The surface this binder covers is a run of strands and loops towards the far end of the target, AIDA repeat-containing protein from Escherichia coli; the chain shown may be one domain of it. The binder is a 65-residue minibinder.

Target sequence: MLLENGGALLVRNGHQATNTTINSGGRQRVFSGGSATSTIINSSGEQEVSSGGSVTDTIINSGGRQRVSSGGSAIKTTIADGGRLQVDAGGSASQV
Starting binder sequence: MKTIKSLWLDLKDDDYEAAVFDKDGNLESILKKISPEDIEEILEAFKNDDNERLYAILDRIEKRQ

The predicted pose of the binder on its target:
């Protein structure tokens, strides 16, 4: 699935997103029992993981951002040169 | 009084850098050339919302130069 140009995907309620690519202006939000696996975040793309959300195997390329808010969980995030991981207190990020 | 509430972790020229911010978004510290072990400790402290532990980690890293 491709997210860009203001496109946003909300992943919650036991739903799962797989193999998402987030380009400029795209946004993926994972919370409340949602999950995402194998997300690629490119320049100006954003993945947000908050309370009850879980993401695994995210790659943050140059200019991309992953944000893990309180109650969110991210495992196996890879940060490439120019990528950014943001973690708020209470957020869980491991295997970075 | 101050509490650290967020962290930015960047990879720049193959070196990890961390910036930590208080609840108001003010920059508290920048940590450069931190090791994978430092990253794991910082992330664990954030997971547990353990500011006392986090400040101890930051102080240790800053003294290491």
């Amino acid at each position: 699935m491709l997210l860009e140009n203001g496109g946003a995907l909300l992943v919650r309620n036991g739903h799962q997103a797989t193999n998402t690519t987030i380009n400029s202006g795209g946004r993926q939000r994972v919370f409340s029992g949602g999950s995402a696996t194998s997300t690629i975040i490119n320049s100006s793309g954003e993945q947000e993981v908050s309370s009850g959300g879980s993401v695994t195997d995210t790659i943050i390329n140059s200019g991309g951002r992953q944000r893990v808010s309180s109650g969110g969980s991210a495992i196996k995030t890879t940060i490439a040169d120019g990528g950014r991981l943001q973690v708020d207190a209470g957020g869980s990020a491991s295997q970075v | 009084m101050k509490t650290i509430k967020s962290l930015w972790l960047d990879l720049k020229d193959d070196d990890y850098e961390a910036a930590v911010f208080d609840k108001d978004g003010n920059l508290e510290s920048i940590l450069k050339k931190i090791s994978p072990e430092d990253i794991e400790e910082i992330l664990e402290a954030f997971k547990n919302d353990d500011n006392e532990r986090l400040y101890a980690i930051l102080d240790r890293i800053e003294k290491r130069q």

The covered patch is mixed. Target residues Ile79, Leu85, Val87, Ala93 and Val96 are greasy, while Arg84 is positive and Asp81 and Asp88 are negative. The binder meets it with two elements. Its first strand, residues 5 to 11, pairs backbone to backbone with target residues Gly82, Leu85, Val87 and Ala89. Its first helix lays Leu43, Phe46 and Lys47 over Val87 to Ala89, Ser92, Ala93 and Val96.

Nothing here was tested at the bench: structures and binding outcomes alike are a model's predictions. Each mutant is built on the incumbent, the best design so far, and judged against it.

## Mutant 1

If we introduce Leu7→Trp/Lys12→Arg/Phe46→Ile/Lys47→Leu, should we expect the binder to improve?

Prediction: No, expect a large decline; the incumbent stays. In the incumbent, strand residue Leu7 pairs with and covers target Val87, Lys12 grazes Asp81, and helix residues Phe46 and Lys47 cover Val87 to Ala89 and Ser92. The model finds no trustworthy placement for the mutant, so its new contacts can't be read. Trp7 may simply be too bulky beside Val87, but four edits came together.

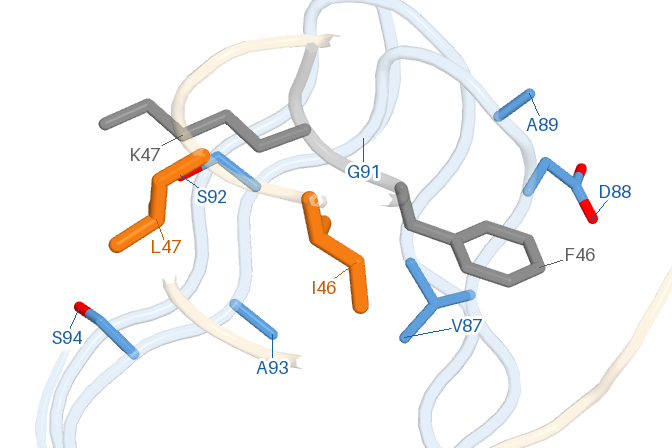
Phe46→Ile and Lys47→Leu near target Val87, Asp88 and Ser92, laid onto the earlier pose; old side chains are gray, new ones orange and target residues blue. Dashes in these pictures mark polar contacts in a single prediction; the text follows the consensus of the predictions, so the two can differ.

## Mutant 2

Does Leu7→Phe/Lys47→Met hurt or help the binder's binding to the target?

Prediction: It hurts, and the incumbent is kept. Leu7 sits mid-strand against target Val87; Lys47, on the helix, rests on Ser92. Again the modelled pose is too uncertain to show what replaces those contacts. Phe is larger than Leu, which may strain the fit at Val87, though Met47 could share the blame.

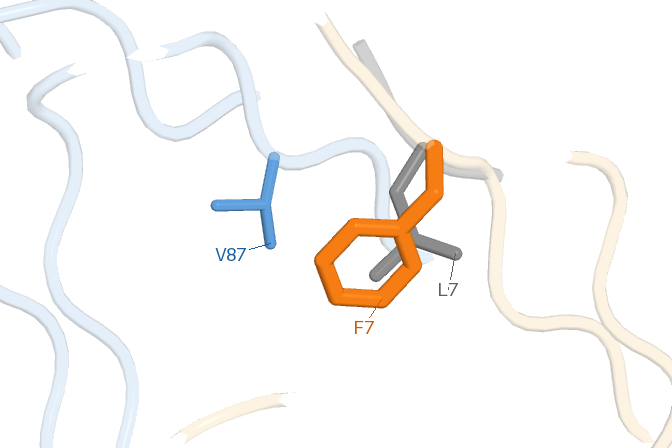
Leu7→Phe beside target Val87.

## Mutant 3

Honestly, is Leu7→Ile/Trp8→Arg/Lys12→Arg/Leu43→Val bad news for binding?

Prediction: Yes, binding suffers badly, so the incumbent holds. Strand residue Trp8 lies over target Arg84 and Gln86, and helix residue Leu43 covers Ala93 and Val96. No reliable pose emerges for the mutant. One plausible cost is Arg8, which would bring a positive charge towards the positive Arg84; the other three edits can't be excluded.

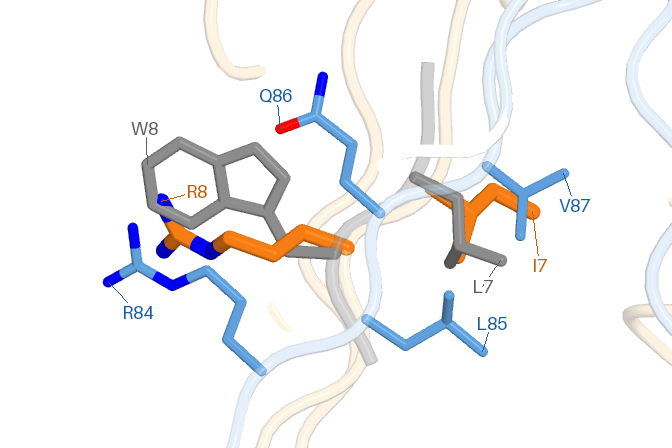
Trp8→Arg and Leu7→Ile near target Arg84, Leu85, Gln86 and Val87.

## Mutant 4

How is the favourability of binding affected by Lys5→Arg/Tyr16→Thr/Leu43→Arg/Lys47→Leu?

Prediction: It goes down sharply, and the incumbent remains. Lys5 pairs its backbone with target Ala89, Tyr16 on the second strand brushes Ile79, Leu43 covers Ala93 and Val96, and Lys47 touches Ser92. The mutant's pose can't be trusted. Arg43 would set a charge against a greasy patch, a likely penalty, but the edits aren't separated.

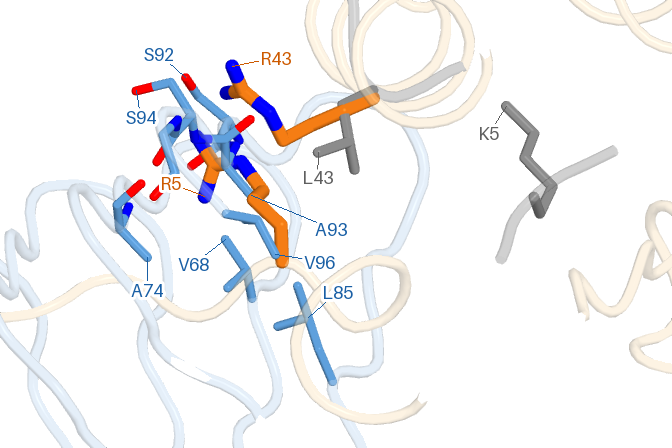
Lys5→Arg and Leu43→Arg near target Ala93 and Val96, laid onto the earlier pose.

## Mutant 5

Does Leu9→Phe/Asp14→Gly compromise binding relative to the incumbent?

Prediction: No, it's a large improvement, and this mutant becomes the incumbent. Phe9 keeps the strand's backbone pairing with target Leu85 and still covers its side chain, though it gives up Ile79. In the loop, Asp14 only skimmed Asp81; Gly14 makes a backbone hydrogen bond to it. Helix residues gain too: Ile39 reaches Val96, and Glu40's side chain bonds to the backbone of Gln95 and Val96. Removing a negative charge beside Asp81 probably helps, but the share due to each edit is unknown.

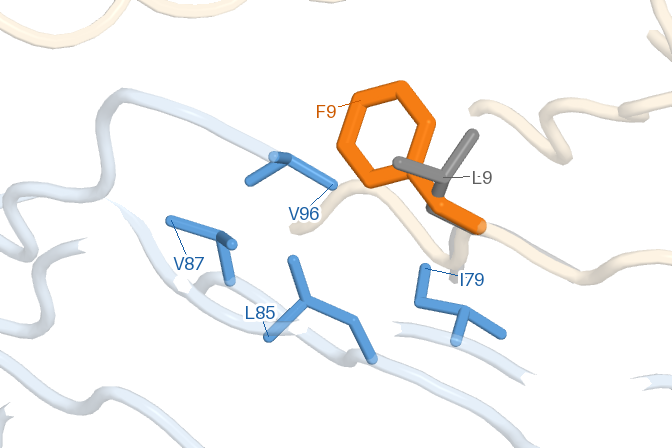
Leu9→Phe near target Ile79, Leu85, Val87 and Val96.

## Mutant 6

If we introduce Leu11→Arg/Asp15→Glu, should we expect the binder to improve?

Prediction: Yes, improvement is expected, and this mutant becomes the incumbent. At the strand's end, Leu11 covered target Ile79, Ala80 and Asp81 and paired with Gly82. Arg11 keeps all of that, adds a salt bridge with Asp81, and bonds through its side chain to the backbone of Ile79. Residue 15 has no steady target contact before or after. The likely reason is opposite charges meeting at Asp81.

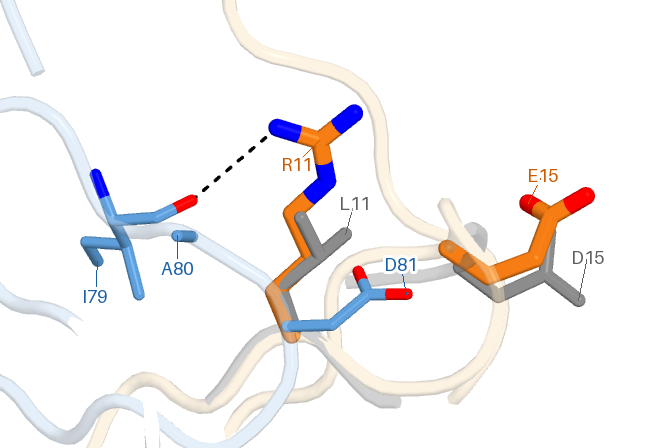
Leu11→Arg and Asp15→Glu near target Ile79, Ala80 and Asp81.

## Mutant 7

Does Lys5→Glu/Leu7→Ala hurt or help the binder's binding to the target?

Prediction: It hurts; the incumbent stays. Both strand positions keep their backbone pairing, residue 5 with target Ala89 and residue 7 with Val87, so the listed contacts don't explain the loss. Ala7 offers less greasy surface than Leu7, which may matter, but Glu5 also reverses a charge and the two edits aren't told apart.

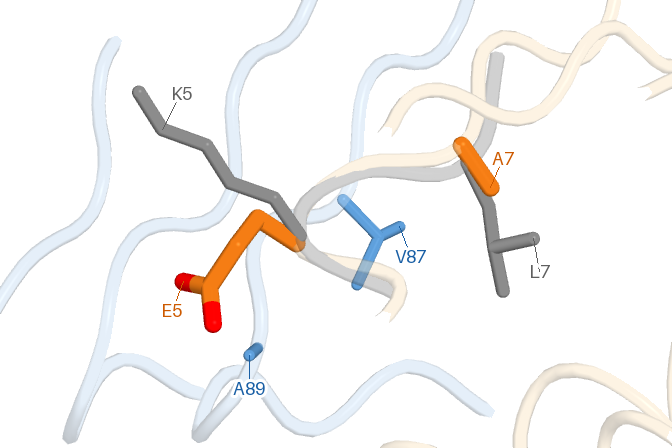
Lys5→Glu and Leu7→Ala near target Val87 and Ala89.

## Mutant 8

Honestly, is Phe9→Leu/Leu43→Phe bad news for binding?

Prediction: Yes, binding drops a long way, and the incumbent is retained. Yet the contact list grows: Leu9 touches target Ile79 as well as Leu85, and Phe43 adds Leu85 to Val87, Ala93 and Val96. These contacts don't account for the result. They do warn that more touching need not mean stronger predicted binding.

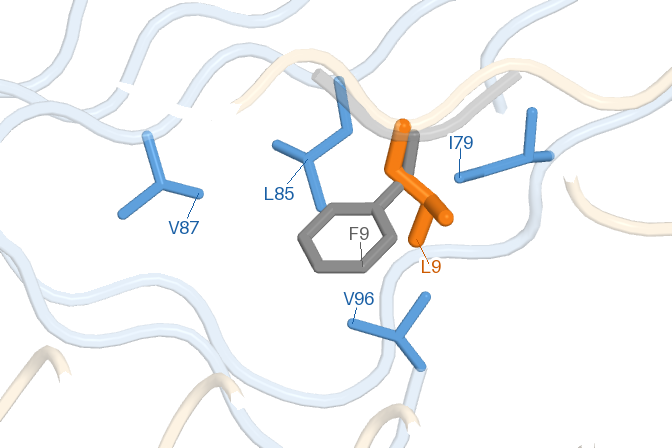
Phe9→Leu near target Ile79, Leu85, Val87 and Val96.

## Mutant 9

How is the favourability of binding affected by Phe46→Leu/Asp49→Glu?

Prediction: It is essentially unaffected, so the incumbent stays. Helix residue Leu46 covers the same target residues as Phe46, Val87 to Ala89, and adds a backbone pairing with Gly90. Glu49, in the loop after the helix, now rests on Ala89 and Gly90, where Asp49 touched nothing steadily. Leu is probably greasy enough to do Phe's job here.

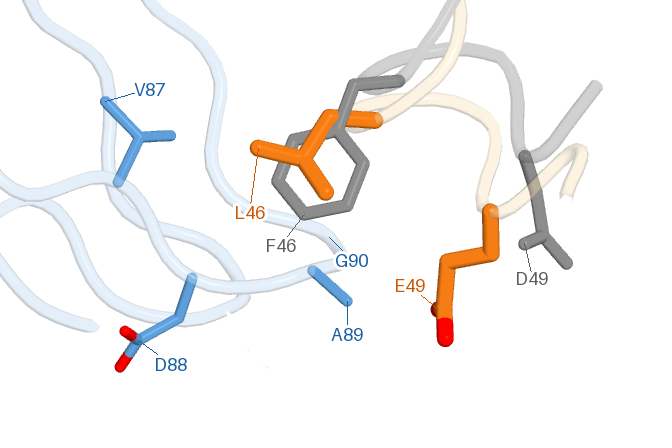
Phe46→Leu and Asp49→Glu near target Val87, Asp88, Ala89 and Gly90.

## Mutant 10

Does Ser6→Arg/Asp10→Glu compromise binding relative to the incumbent?

Prediction: No, it roughly matches it, and the incumbent is unchanged. Ser6 hydrogen-bonds to target Asp88; Arg6 forms a salt bridge there and covers Gln86, but also nears the positive Arg67. Glu10 keeps Asp10's salt bridge with Arg84. Attraction to Asp88 may be offset by repulsion from Arg67.

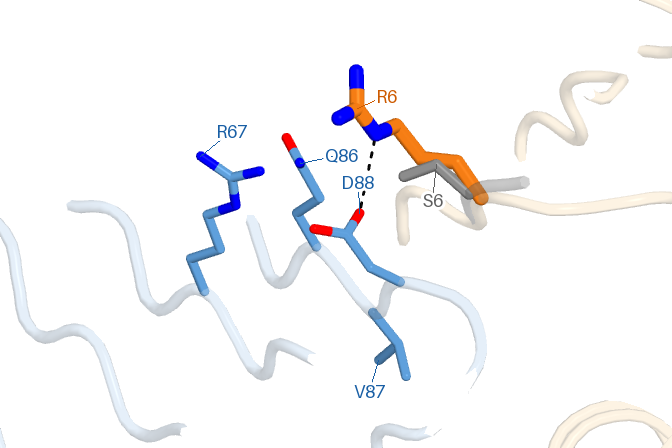
Ser6→Arg near target Arg67, Gln86, Val87 and Asp88.

## Mutant 11

If we introduce Leu7→Trp/Trp8→Phe/Phe9→Tyr/Gly14→Glu, should we expect the binder to improve?

Prediction: No, expect a large decline; the incumbent holds. Three neighbouring strand residues change at once, those facing target Val87, Arg84 with Gln86, and Leu85, along with the loop glycine that bonds to Asp81. The model can't place the result with any assurance. Glu14 would restore a negative charge near Asp81, one likely cost among several.

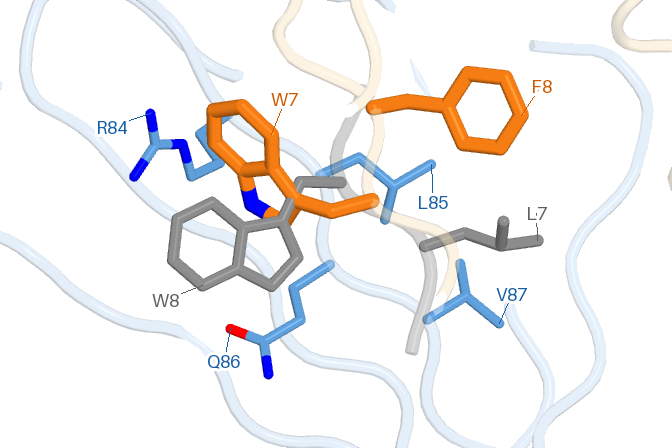
Trp8→Phe and Leu7→Trp near target Arg84, Leu85, Gln86 and Val87, laid onto the earlier pose.

## Mutant 12

Does Asp13→Ala/Phe46→Trp hurt or help the binder's binding to the target?

Prediction: Neither, to any meaningful degree, and the incumbent stays. Loop residue Asp13 bonds through its backbone to target Asp81 while holding a like charge near it; Ala13 loses both and only brushes Asp81. Trp46 covers Val87 to Ala89 just as Phe46 did. Losing the bond may be balanced by losing the repulsion.

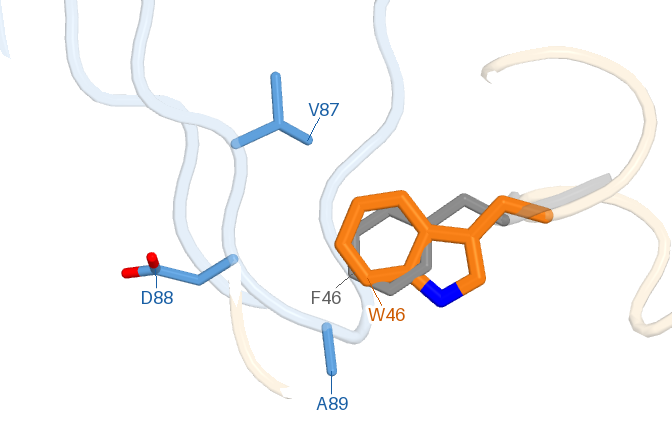
Phe46→Trp near target Val87, Asp88 and Ala89.

## Mutant 13

Honestly, is Lys5→His/Gly14→Lys bad news for binding?

Prediction: No, it's neutral news, and the incumbent is kept. His5 preserves the backbone pairing with target Ala89, and Lys14 preserves the backbone hydrogen bond to Asp81. With the main-chain contacts intact, the side chains at these two positions probably matter little, provided their charge suits the surroundings.

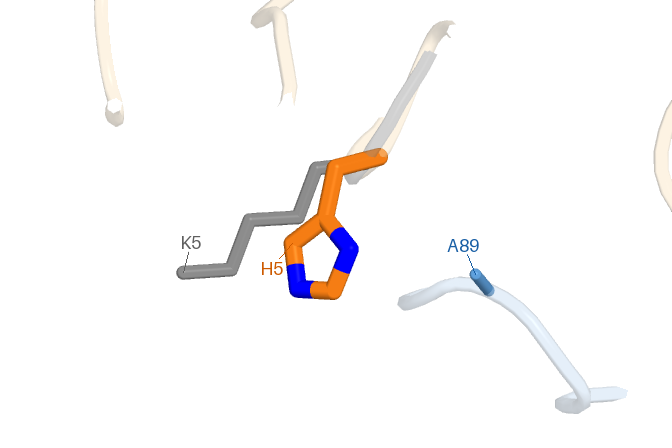
Lys5→His beside target Ala89.

## Mutant 14

How is the favourability of binding affected by Trp8→Glu/Arg11→Asn/Tyr16→Leu/Lys47→Glu?

Prediction: It goes down, so the incumbent remains. Glu8 gains a salt bridge with target Arg84 and still covers Gln86, and Glu47 gains a hydrogen bond to Ser92. Asn11 keeps touching Ile79 to Asp81 but loses the salt bridge with Asp81, while Leu16 merely grazes Ile79, as Tyr16 did. Losing Arg11's charge is a likely cause, though not an isolated one.

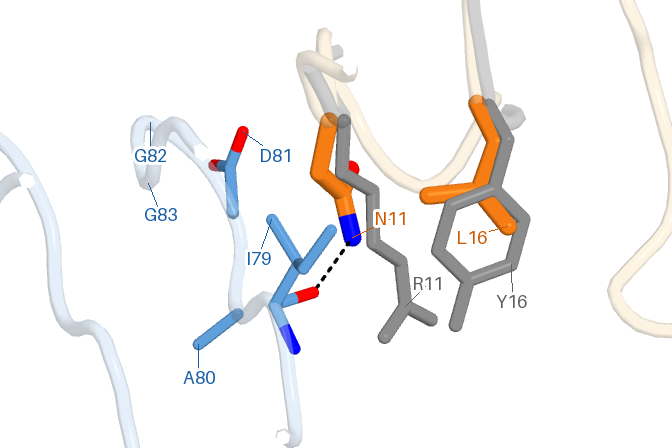
Arg11→Asn and Tyr16→Leu near target Ile79, Ala80, Asp81, Gly82 and Gly83.

## Mutant 15

Does Ser6→His/Phe46→Pro compromise binding relative to the incumbent?

Prediction: Yes, it compromises it, and the incumbent stays. His6 covers target Gln86 and Asp88 in place of Ser6's hydrogen bond to Asp88. Pro46 loses Phe46's cover over Val87 to Ala89 entirely, and neighbouring Lys47 lets go of Ser92. Proline fits poorly within a helix, so it is the likelier culprit, though His6 isn't cleared.

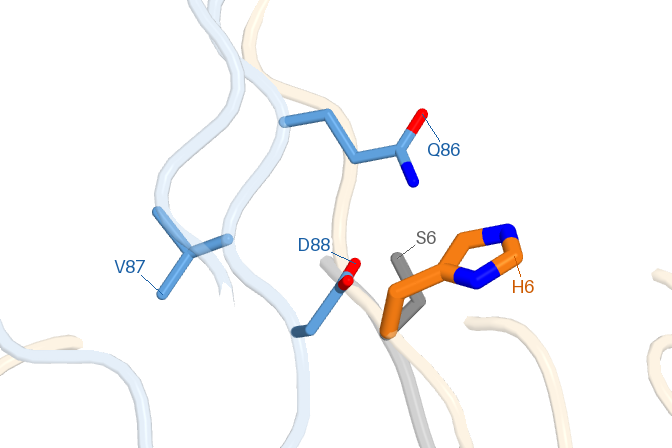
Ser6→His near target Gln86, Val87 and Asp88.

## Mutant 16

If we introduce Phe9→Leu/Arg11→Lys/Ile39→Phe/Leu43→Arg, should we expect the binder to improve?

Prediction: No, expect a large decline, with the incumbent unchanged. Leu9 swaps target Leu85's side chain for Ile79. Lys11 stays near Asp81 but without the salt bridge. On the helix, Phe39 moves from Val96 to Leu85, and Arg43 keeps only Ala93, losing Val87 and Val96. Putting a charge where greasy cover was needed probably contributes, but four edits are tangled together.

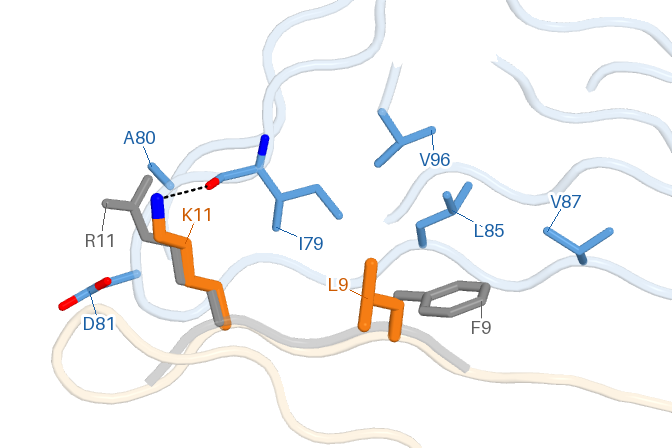
Arg11→Lys and Phe9→Leu near target Ile79, Asp81, Leu85 and Val96.

## Mutant 17

Does Phe9→Leu/Arg11→Leu hurt or help the binder's binding to the target?

Prediction: It hurts, and the incumbent holds. Leu9 covers both target Ile79 and Leu85, and Leu11 still lies over Ile79 to Asp81 and pairs with Gly82. Gone are Arg11's salt bridge with Asp81 and its side-chain bond to Ile79's backbone; Ile39 also leaves Val96. A greasy residue can't answer Asp81's charge, a probable part of the loss.

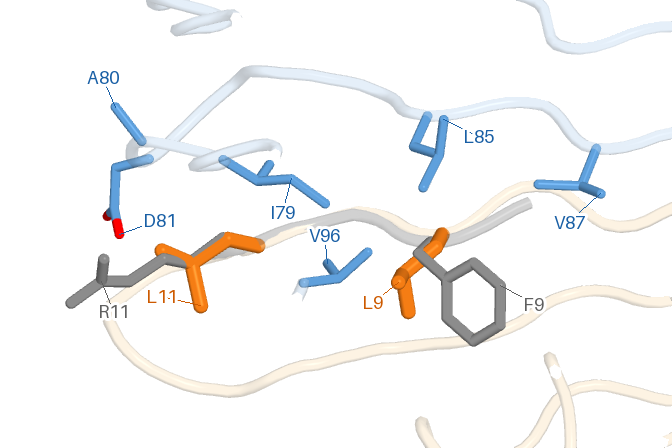
Arg11→Leu and Phe9→Leu near target Ile79, Asp81, Leu85 and Val96.

## Mutant 18

Honestly, is Ile4→Val/Ser6→Arg/Trp8→Ile/Asp49→Glu bad news for binding?

Prediction: No, good news: binding improves, and this mutant becomes the incumbent. Arg6 forms a salt bridge with target Asp88 and covers Gln86. Ile8 touches Arg84 and Gln86 as Trp8 did, although Asp10 loses its salt bridge with Arg84. Val4 still only skims Ala89, and Glu49 has no steady contact. Ile is well suited to strands, which may favour it at position 8, but the gain belongs to the set.

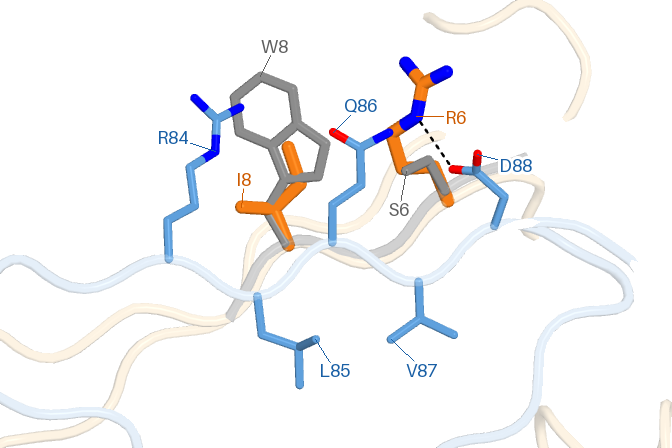
Trp8→Ile and Ser6→Arg near target Arg84, Gln86, Val87 and Asp88.

## What does this target want from a binder?

The last mutant is the overall best, predicted to be far better than the start, with a confidently modelled interface.

Final binder sequence: MKTVKRLIFDRKDGEYEAAVFDKDGNLESILKKISPEDIEEILEAFKNEDNERLYAILDRIEKRQ

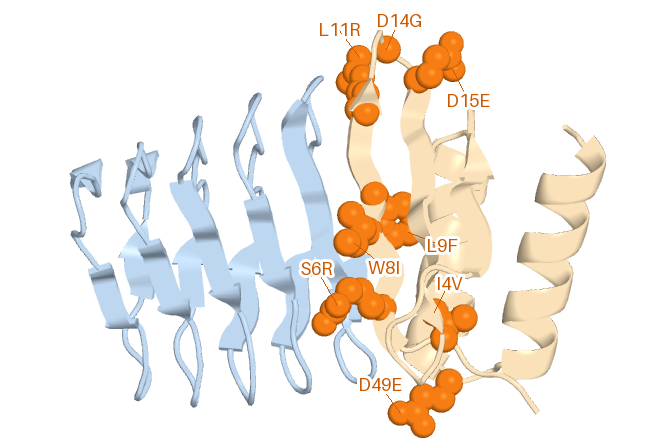
The whole final complex, with the target pale blue, the binder pale orange, and side chains that differ from the start shown as orange spheres.

The predictions favor a first strand that keeps its backbone pairing and suits each neighbour. Position 11 does best as Arg, facing Asp81: Leu, Asn and Lys there all came in weaker mutants. Arg at position 6 suits Asp88, and appeared in one neutral and one improved mutant. Position 9 favors Phe over Leu85, since every return to Leu fell in a losing set. Leu7 is best left alone; Trp, Phe, Ile and Ala all came with declines. At position 8, Ile is the only replacement seen in a gain.

On the helix, the predictions favor Leu43 against Val87, Ala93 and Val96, and a large greasy residue at 46, where Phe, Leu and Trp look interchangeable but proline does not. Lys47 is worth keeping, as its replacements appeared only in losing mutants.

What to avoid is a negative side chain at position 14, near Asp81, where Gly or Lys serves better, and a charge at position 43. Most edits were tried in company, so these are leanings rather than rules, and whether any of these designs truly binds remains unknown.